# Nanobody variants against a TfoX/Sxy family regulator

The target was the TfoX/Sxy family transcriptional regulator of competence genes from Terracoccus luteus.

Target sequence: MSTSDEAGVQAVDEARESFVDLLPMGPDIELRRMFGTLAALVDGHVFALVLGDQIGVKVGEAGRSELSRMPGSAPLLLGGRPMVSFPALPPGLDDDEVHAWLSRARDHVVAHPPQPRRRRR

Starting nanobody, numbered sequentially along the chain: QVQLVESGGRLVQTGGSLRLSCAASGDLSDIYVMGWFRQAPGKEREFVAAIALRGGKTYYADSVAGRFTISRDNAKNTVALQMNSLKPEDTAIYYCAALEEDEGEDLSEYWGQGTQVTVSS

Structure prediction before any mutation:
């Protein structure tokens, strides 16, 4: 392992630890590894994930618009393609702010479960 | 939906080479990335390599970087993993996987059944 990769690996590990520490609590919360991400699920639905040093949150259109207007906003990219449903939290948020966004994402997905509505069209 | 079928796993000697193949079928239009994970007995499944379906960017775990090469054959919807300089610690069941996101839907992952790779000393 090259020395140039050690700082990047440490930042990724710290982001994953912060993500886990700041998730909303509950017996219905599950963590799952997915393609180099760590994803948080509620009732089997992904509501947030960490990819590299970015945290993405599924907060609906209103939440996406709010995040897109914040300083430092950027899309969450996987394989160079934006994950439209999971806008990234901007840098500089404190722990309480990150926790609030994660909680909002959990609540959004519980209220608007993605798969059952698709199947009923 | 997406179906993934792995092939090519077998017994090889330390220092040897092996090529795994993953055939994908179904609707791949919303697939972000395809790749390989592996699971050794008694260990958690771990990421090995991935390739983005747009742009072709590749990603490798540190333990395989420089030894493994992931590639894609778009004409056959096949993703291959070329494994060189194999070591006993590469012994595992190798799984092909794909990650999908569609607007308004869950983040979904698809997995193959796995193919066994055994590297003898």
């Amino acid at each position: 392992m090259s020395t140039s990769d050690e700082a990047g690996v440490q930042a990724v590990d710290e982001a994953r630890e912060s993500f886990v520490d700041l998730l909303p609590m509950g017996p219905d919360i599950e963590l799952r590894r997915m393609f180099g991400t760590l994803a948080a699920l509620v009732d089997g639905h992904v509501f947030a994930l960490v990819l590299g040093d970015q945290i993405g949150v599924k907060v609906g259109e209103a939440g996406r618009s709010e995040l897109s207007r914040m300083p430092g906003s950027a899309p969450l990219l996987l394989g160079g393609r934006p994950m439209v449903s999971f806008p990234a939290l901007p840098p500089g948020l404190d722990d309480d702010e990150v926790h609030a966004w994660l909680s909002r994402a959990r609540d959004h997905v519980v209220a608007h479960p993605p798969q059952p509505r698709r199947r009923r069209r | 939906q997406v179906q993934l079928v792995e092939s090519g796993g077998r017994l090889v000697q330390t220092g040897g080479s092996l090529r795994l193949s993953c055939a994908a079928s179904g609707d791949l239009s919303d697939i972000y990335v395809m790749g390989w994970f592996r699971q050794a007995p008694g260990k958690e499944r771990e990421f090995v390599a991935a390739i983005a379906l747009r742009g072709g960017k590749t990603y490798y775990a540190d333990s395989v970087a420089g030894r493994f090469t992931i590639s894609r054959d778009n004409a056959k919807n096949t993703v291959a993993l070329q494994m060189n300089s194999l070591k006993p610690e590469d012994t595992a069941i190798y799984y092909c996987a794909a990650l999908e996101e569609d607007e308004g839907e869950d983040l979904s992952e698809y997995w193959g059944q796995g193919t066994q790779v055994t590297v003898s000393s």

All structures and binding effects here were predicted by computation, and none was measured.

## 1. R54->N

The predicted binding outlook for R54->N was neutral. The substitution replaced a long, positive CDR2 side chain with a short amide. Neither version could be placed reliably on the target, so there were no contacts to compare. The starting design remained the incumbent.

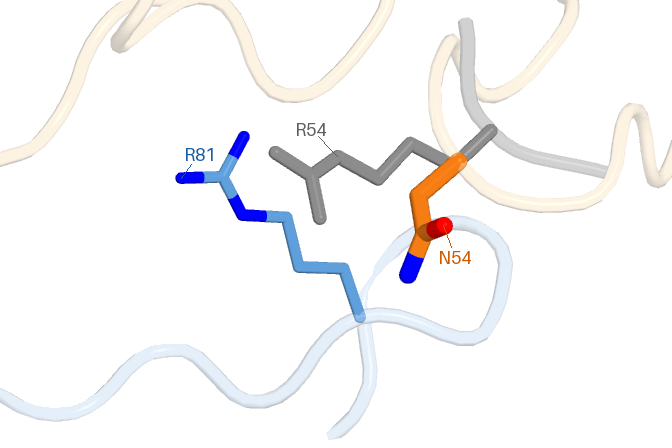
Binder R54->N near target R81, with the old side chain in gray, the new one in orange and the target in blue. Each close-up shows one of several predicted models, with close polar atoms joined by dashes; the text follows the consensus of the predictions, so the two can differ.

## 2. V33->T, A52->N, Y59->W, G104->I

Carrying V33->T, A52->N, Y59->W and G104->I, the modelled complex appeared less stable than the incumbent. The substitutions added polarity in CDR1 and CDR2 and bulk in CDR2 and CDR3. With the binding geometry still uncertain, the decline had no structural explanation, and the set was dropped.

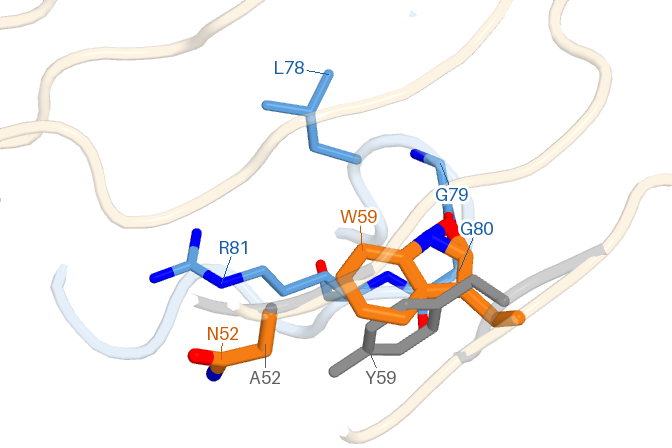
Binder Y59->W and A52->N with target L78, G79, G80 and R81, the old binder laid onto the new pose.

## 3. D30->G, E100->H

The short version for D30->G with E100->H was far better predicted binding. A well-defined complex emerged for the first time, with G30 in CDR1 grazing target R81 and H100 in CDR3 grazing target R117.

Such light contacts hardly explained a gain this large. Removing two acidic side chains may have let the loops settle differently, helped by glycine's flexibility, but neither substitution was tested alone. This variant became the incumbent.

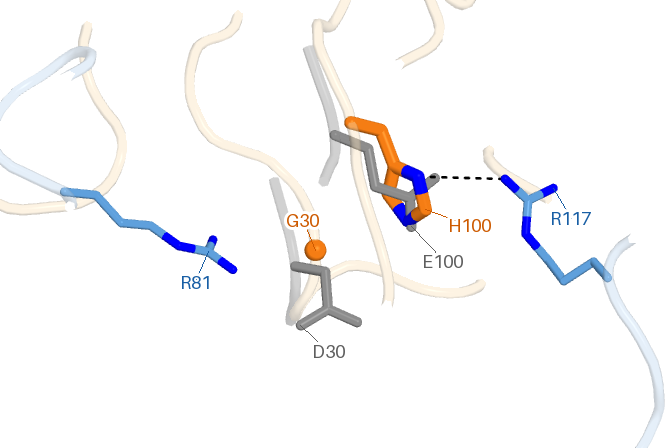
Binder D30->G and E100->H with target R81 and R117.

## 4. G30->L, A98->M, L99->V, Y110->W

Against the incumbent, G30->L, A98->M, L99->V and Y110->W were predicted to bind far more weakly. L30 rested more fully on target R81, while M98, like the alanine before it, only brushed target F35. In CDR3, L99 had lain against target M34, F35 and L78, and the shorter valine no longer reached M34. Y110 had contacted and hydrogen-bonded to target R117, whereas tryptophan, lacking the hydroxyl, found no lasting partner.

Binder L107 picked up target M34, but the S29 and G104 backbones lost their hydrogen bonds to target R81 and Q115, and the salt bridge from E101 to target K58 broke. These scattered losses probably outweighed the new packing. The set was discarded.

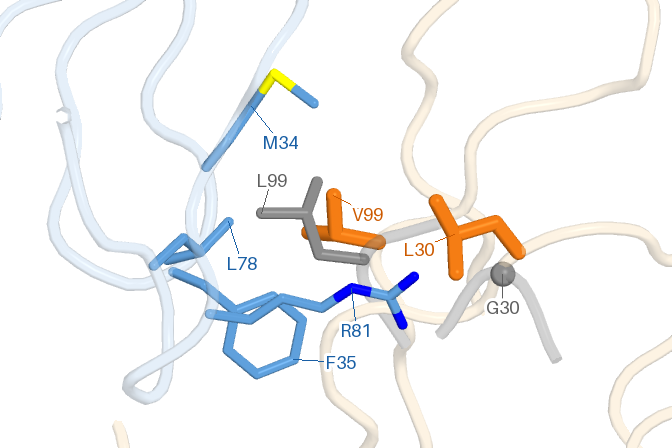
Binder L99->V and G30->L with target M34, F35, L78 and R81.

## 5. A52->K, A97->G

For A52->K with A97->G, the computed outlook was strongly negative. A52 in CDR2 had sat against target G79, and A97 at the base of CDR3 against target F35. The variant had no dependable placement. Lysine may have crowded the target loop, or glycine may have removed useful support for the phenylalanine ring. Both alanines stayed.

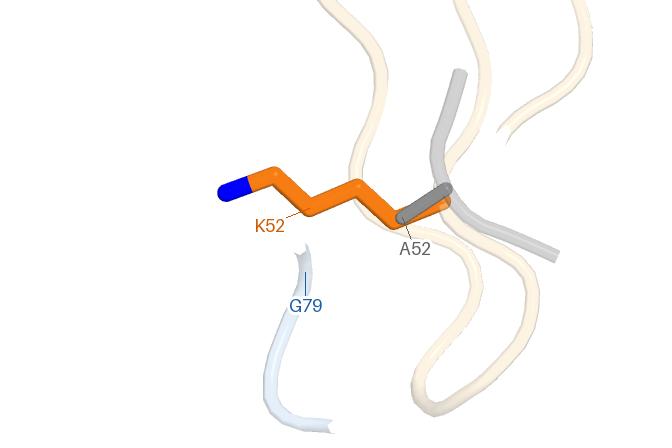
Binder A52->K with target G79.

## 6. M34->V

With binder M34->V, the predicted complex appeared about as stable as the incumbent. Methionine and valine alike made only glancing contact with target F35, suggesting that this CDR1 side chain contributed little directly. The hydrogen bonds from binder G104 to target Q115 and from binder Y110 to target R117 disappeared at no evident cost. The incumbent stood.

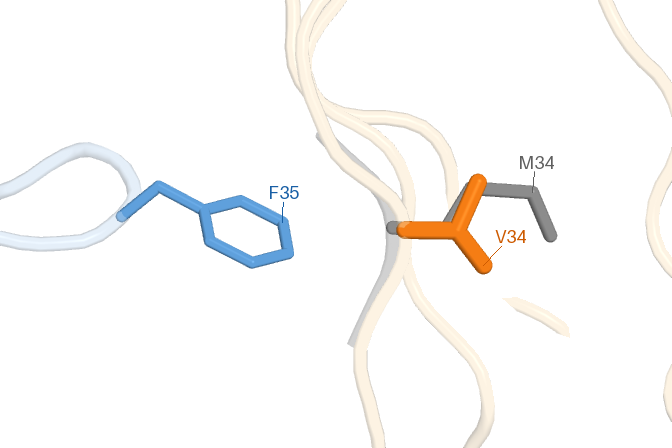
Binder M34->V with target F35.

## 7. Y32->V

In short, Y32->V meant far worse predicted binding. The CDR1 tyrosine had spanned target L78, R81 and M83, and valine reached only L78 and R81. Binder E101 gained contact with target M83 and a hydrogen bond to the target S85 backbone, but gave up its bridge to target K58. A small branched side chain apparently could not cover the surface that the aromatic ring had. Y32 was retained.

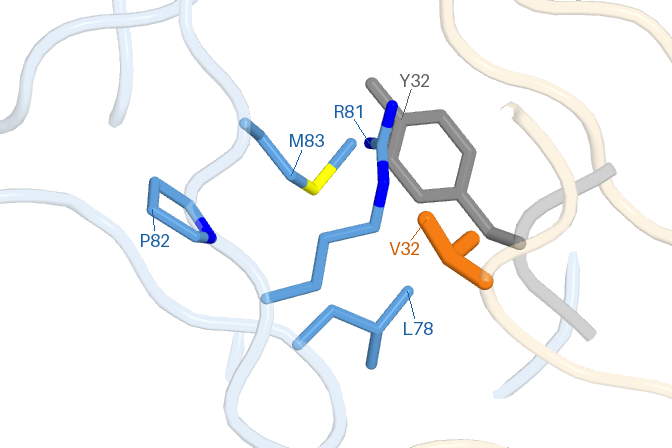
Binder Y32->V with target L78, R81, P82 and M83.

## 8. Y32->W, G35->M, E101->V, S108->D

Y32->W, G35->M, E101->V and S108->D came out far weaker than the incumbent in the prediction, and the model no longer settled on a binding mode. Tryptophan enlarged the ring that had lain on target L78, R81 and M83. Valine could supply neither E101's salt bridge to target K58 nor its hydrogen bond to target S85. Methionine added bulk where binder G35 had skimmed target F35, and aspartate added charge where S108 had skimmed target M34. Any of these could have contributed, and none was kept.

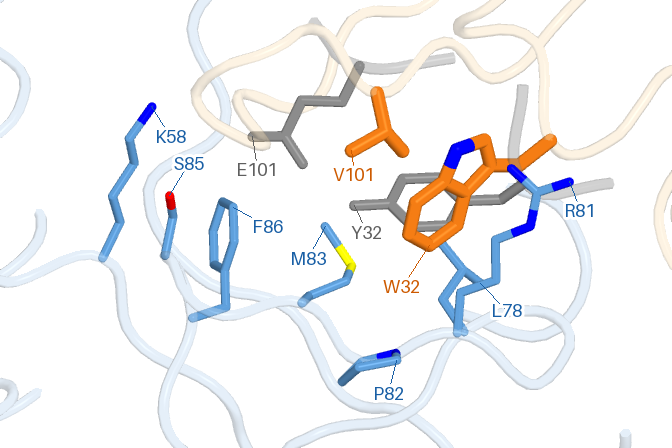
Binder Y32->W and E101->V with target K58, L78, R81, M83 and S85.

## 9. R54->S, A98->G

The modelled outlook for R54->S with A98->G was negative. R54 had leaned on target R81, whereas serine made only faint contact with target G79, G80 and R81. Binder position 98 remained at the fringe of target F35. Binder Y32 gained a hydrogen bond to the target P82 backbone, and E101 lost its bridge to target K58.

Losing the arginine's packing without a firm replacement may have hurt, as may a looser CDR3 backbone. The incumbent was unchanged.

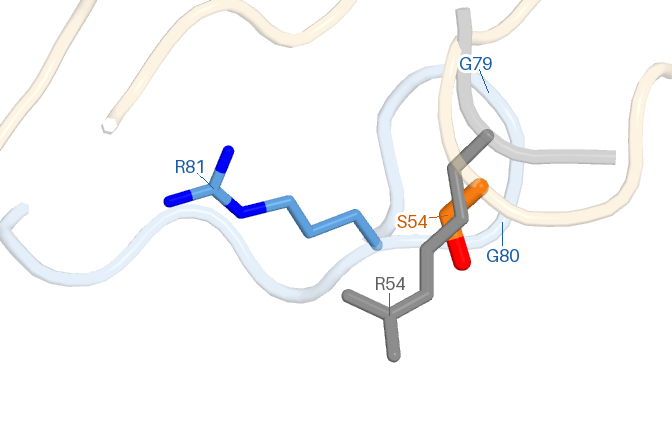
Binder R54->S with target G79, G80 and R81.

## 10. Y32->I

Carrying Y32->I, the computed complex appeared less stable than the incumbent, though the decline was smaller than with valine. Isoleucine reached the same target residues as tyrosine, namely L78, R81 and M83, but the surrounding polar contacts shifted. Binder E101 left target K58 and S85 to pair with target R81, binder E105 took over the hydrogen bond to S85, and the binder S29 backbone let go of R81.

The flat ring therefore seemed to help position the neighbouring loops as well as cover hydrophobic surface. Tyrosine stayed.

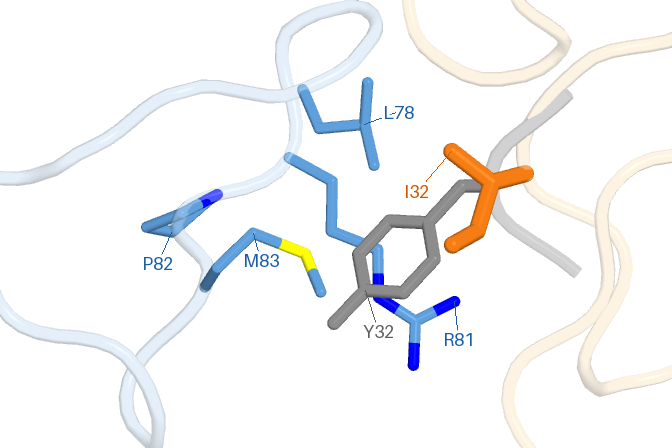
Binder Y32->I with target L78, R81, P82 and M83.

## 11. L99->A

The verdict on L99->A was far worse predicted binding. Leucine had lain across target M34, F35 and L78, and trimming it to a methyl group left no trustworthy complex. Because this was the only substitution, it pointed to L99 as a hydrophobic anchor, consistent with the poor showing of the variant containing V99. Leucine was kept.

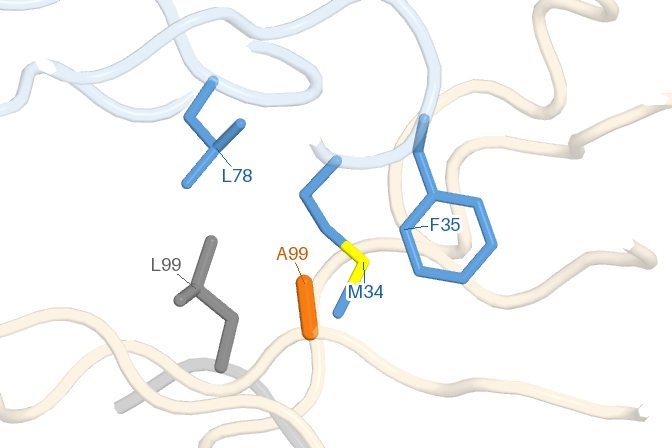
Binder L99->A with target M34, F35 and L78.

## 12. E105->G, E109->I

E105->G with E109->I was predicted to be roughly equivalent to the incumbent. E105 had lain against target R117 in a salt bridge, while glycine sat loosely near target K58, S85 and F86. Isoleucine preserved E109's contact with target M34.

The binder G104 backbone switched its hydrogen bond from target Q115 to K58, and the links from E101 to target K58 and from Y110 to target R117 were lost. The even outcome suggested that these exposed polar pairings were replaceable. The pair was not adopted.

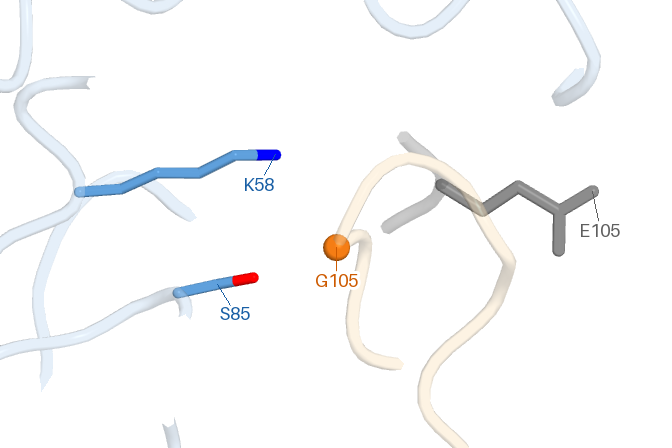
Binder E105->G with target K58 and S85, the old binder laid onto the new pose.

## 13. S29->I, G30->S, E105->D, D106->L

The predicted outlook for S29->I, G30->S, E105->D and D106->L was strongly negative, and the binder's position became uncertain. In CDR1, the backbone of S29 had hydrogen-bonded to target R81, with G30 close by, and both replacements may have constrained that loop. In CDR3, aspartate shortened the side chain that had paired with target R117. D106 had nestled against target H45 and P114 and hydrogen-bonded to H45, which a leucine side chain cannot do. The causes could not be separated, and all four substitutions were dropped.

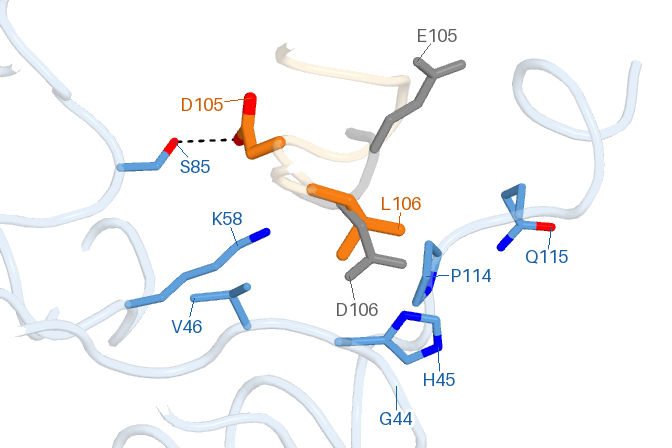
Binder D106->L and E105->D with target H45, V46, K58, S85, P114 and Q115.

## 14. G55->D

With G55->D, the modelled complex appeared more stable than the incumbent. G55 in CDR2 had had no consistent partner. D55 settled against target G79, formed a backbone-to-backbone hydrogen bond with it, and also hydrogen-bonded to the target G80 backbone.

Glycines leave their backbone accessible, which probably made this target loop a good match for a short polar residue. The gain came even though binder L99 lost contact with target L78. This variant became the incumbent.

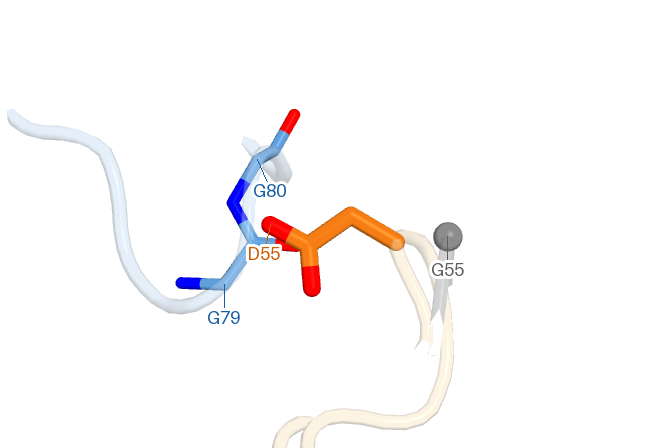
Binder G55->D with target G79 and G80.

## 15. Y32->R

The short version for Y32->R was far worse predicted binding, with no reliable docking geometry. Arginine put a flexible, positive side chain where the ring had covered target L78, R81 and M83. It probably fitted the hydrophobic residues poorly and may have been repelled by R81. Tyrosine was again retained.

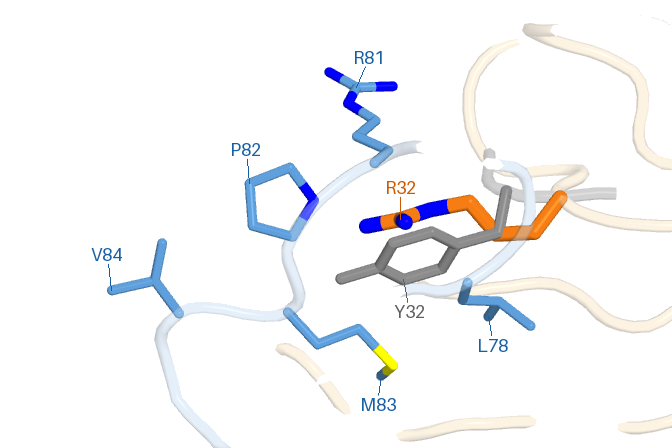
Binder Y32->R with target L78, R81, P82, M83 and V84.

## 16. A52->G, R54->G, E105->G, E109->V

Relative to the incumbent, A52->G, R54->G, E105->G and E109->V were predicted to bind more strongly. G52 touched target G79 more lightly than alanine had. R54 had packed against target R81 at the price of bringing like charges together. G54 removed that pairing and, unlike the earlier serine, made a backbone-to-backbone hydrogen bond with target G79.

G105 kept the backbone hydrogen bond to target K58 that E105 made in this incumbent. V109 extended the contact with target M34 to include F35, a nonpolar setting suited to valine. Binder V33 and L99 both gained contact with target L78, and the G104 backbone moved from target Q115 to K58. Binder Q1 left target R117, and E101 lost its bridge to target K58.

A closer backbone fit and broader hydrophobic packing plausibly explained the gain, though no single substitution could be credited. All four were carried forward.

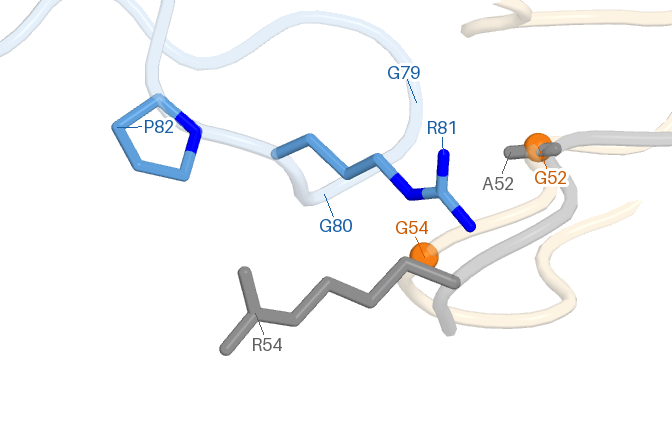
Binder R54->G and A52->G with target G79, G80, R81 and P82.

## The resulting design

Variant 16 was the best overall, with a confidently modelled interface and far better predicted binding than the start. It carried D30->G, A52->G, R54->G, G55->D, E100->H, E105->G and E109->V.

Final sequence: QVQLVESGGRLVQTGGSLRLSCAASGDLSGIYVMGWFRQAPGKEREFVAAIGLGDGKTYYADSVAGRFTISRDNAKNTVALQMNSLKPEDTAIYYCAALHEDEGGDLSVYWGQGTQVTVSS

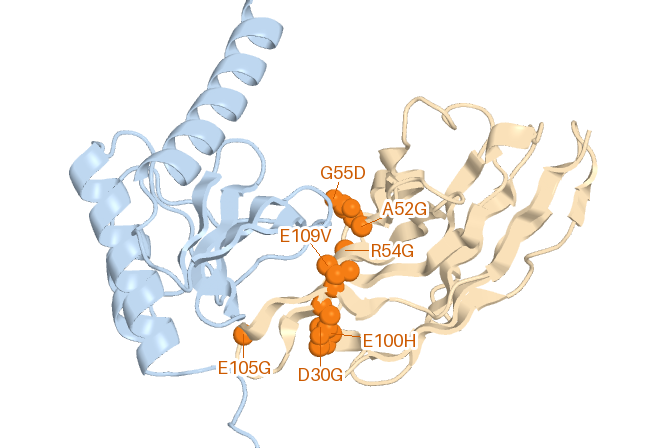
The whole final complex, with the target in pale blue, the binder in pale orange and side chains that differ from the start as orange spheres.

## What the predictions favored

The predictions favored nonpolar cover for target M34, F35, L78 and M83. The clearest requirements were tyrosine at binder position 32 and leucine at 99, since every replacement tried at either belonged to a poorer variant. Binder V33, F37, A50, A97, L107 and V109 completed this surface, chiefly around target F35 and M34.

At the target's G79 to R81 loop, the models favored backbone hydrogen bonding. Aspartate at binder 55 was the only substitution that helped on its own, and the best design flanked it with glycines at 52 and 54, while the S29 and I31 backbones held target R81. Binder R72 remained near that arginine, an untested like-charge pairing.

In CDR3, the favored arrangement had the G104 and G105 backbones bonded to target K58, E101 to target S85 and D106 to target H45. Salt bridges to target K58 and R117 appeared dispensable. The changes to avoid were shrinking L99 and putting an aliphatic or positive side chain at binder 32. On weaker evidence from combined substitutions, the predictions also argued against bulk at binder 52, a hydrophobic residue at 106, and restoring the acidic pair at 30 and 100.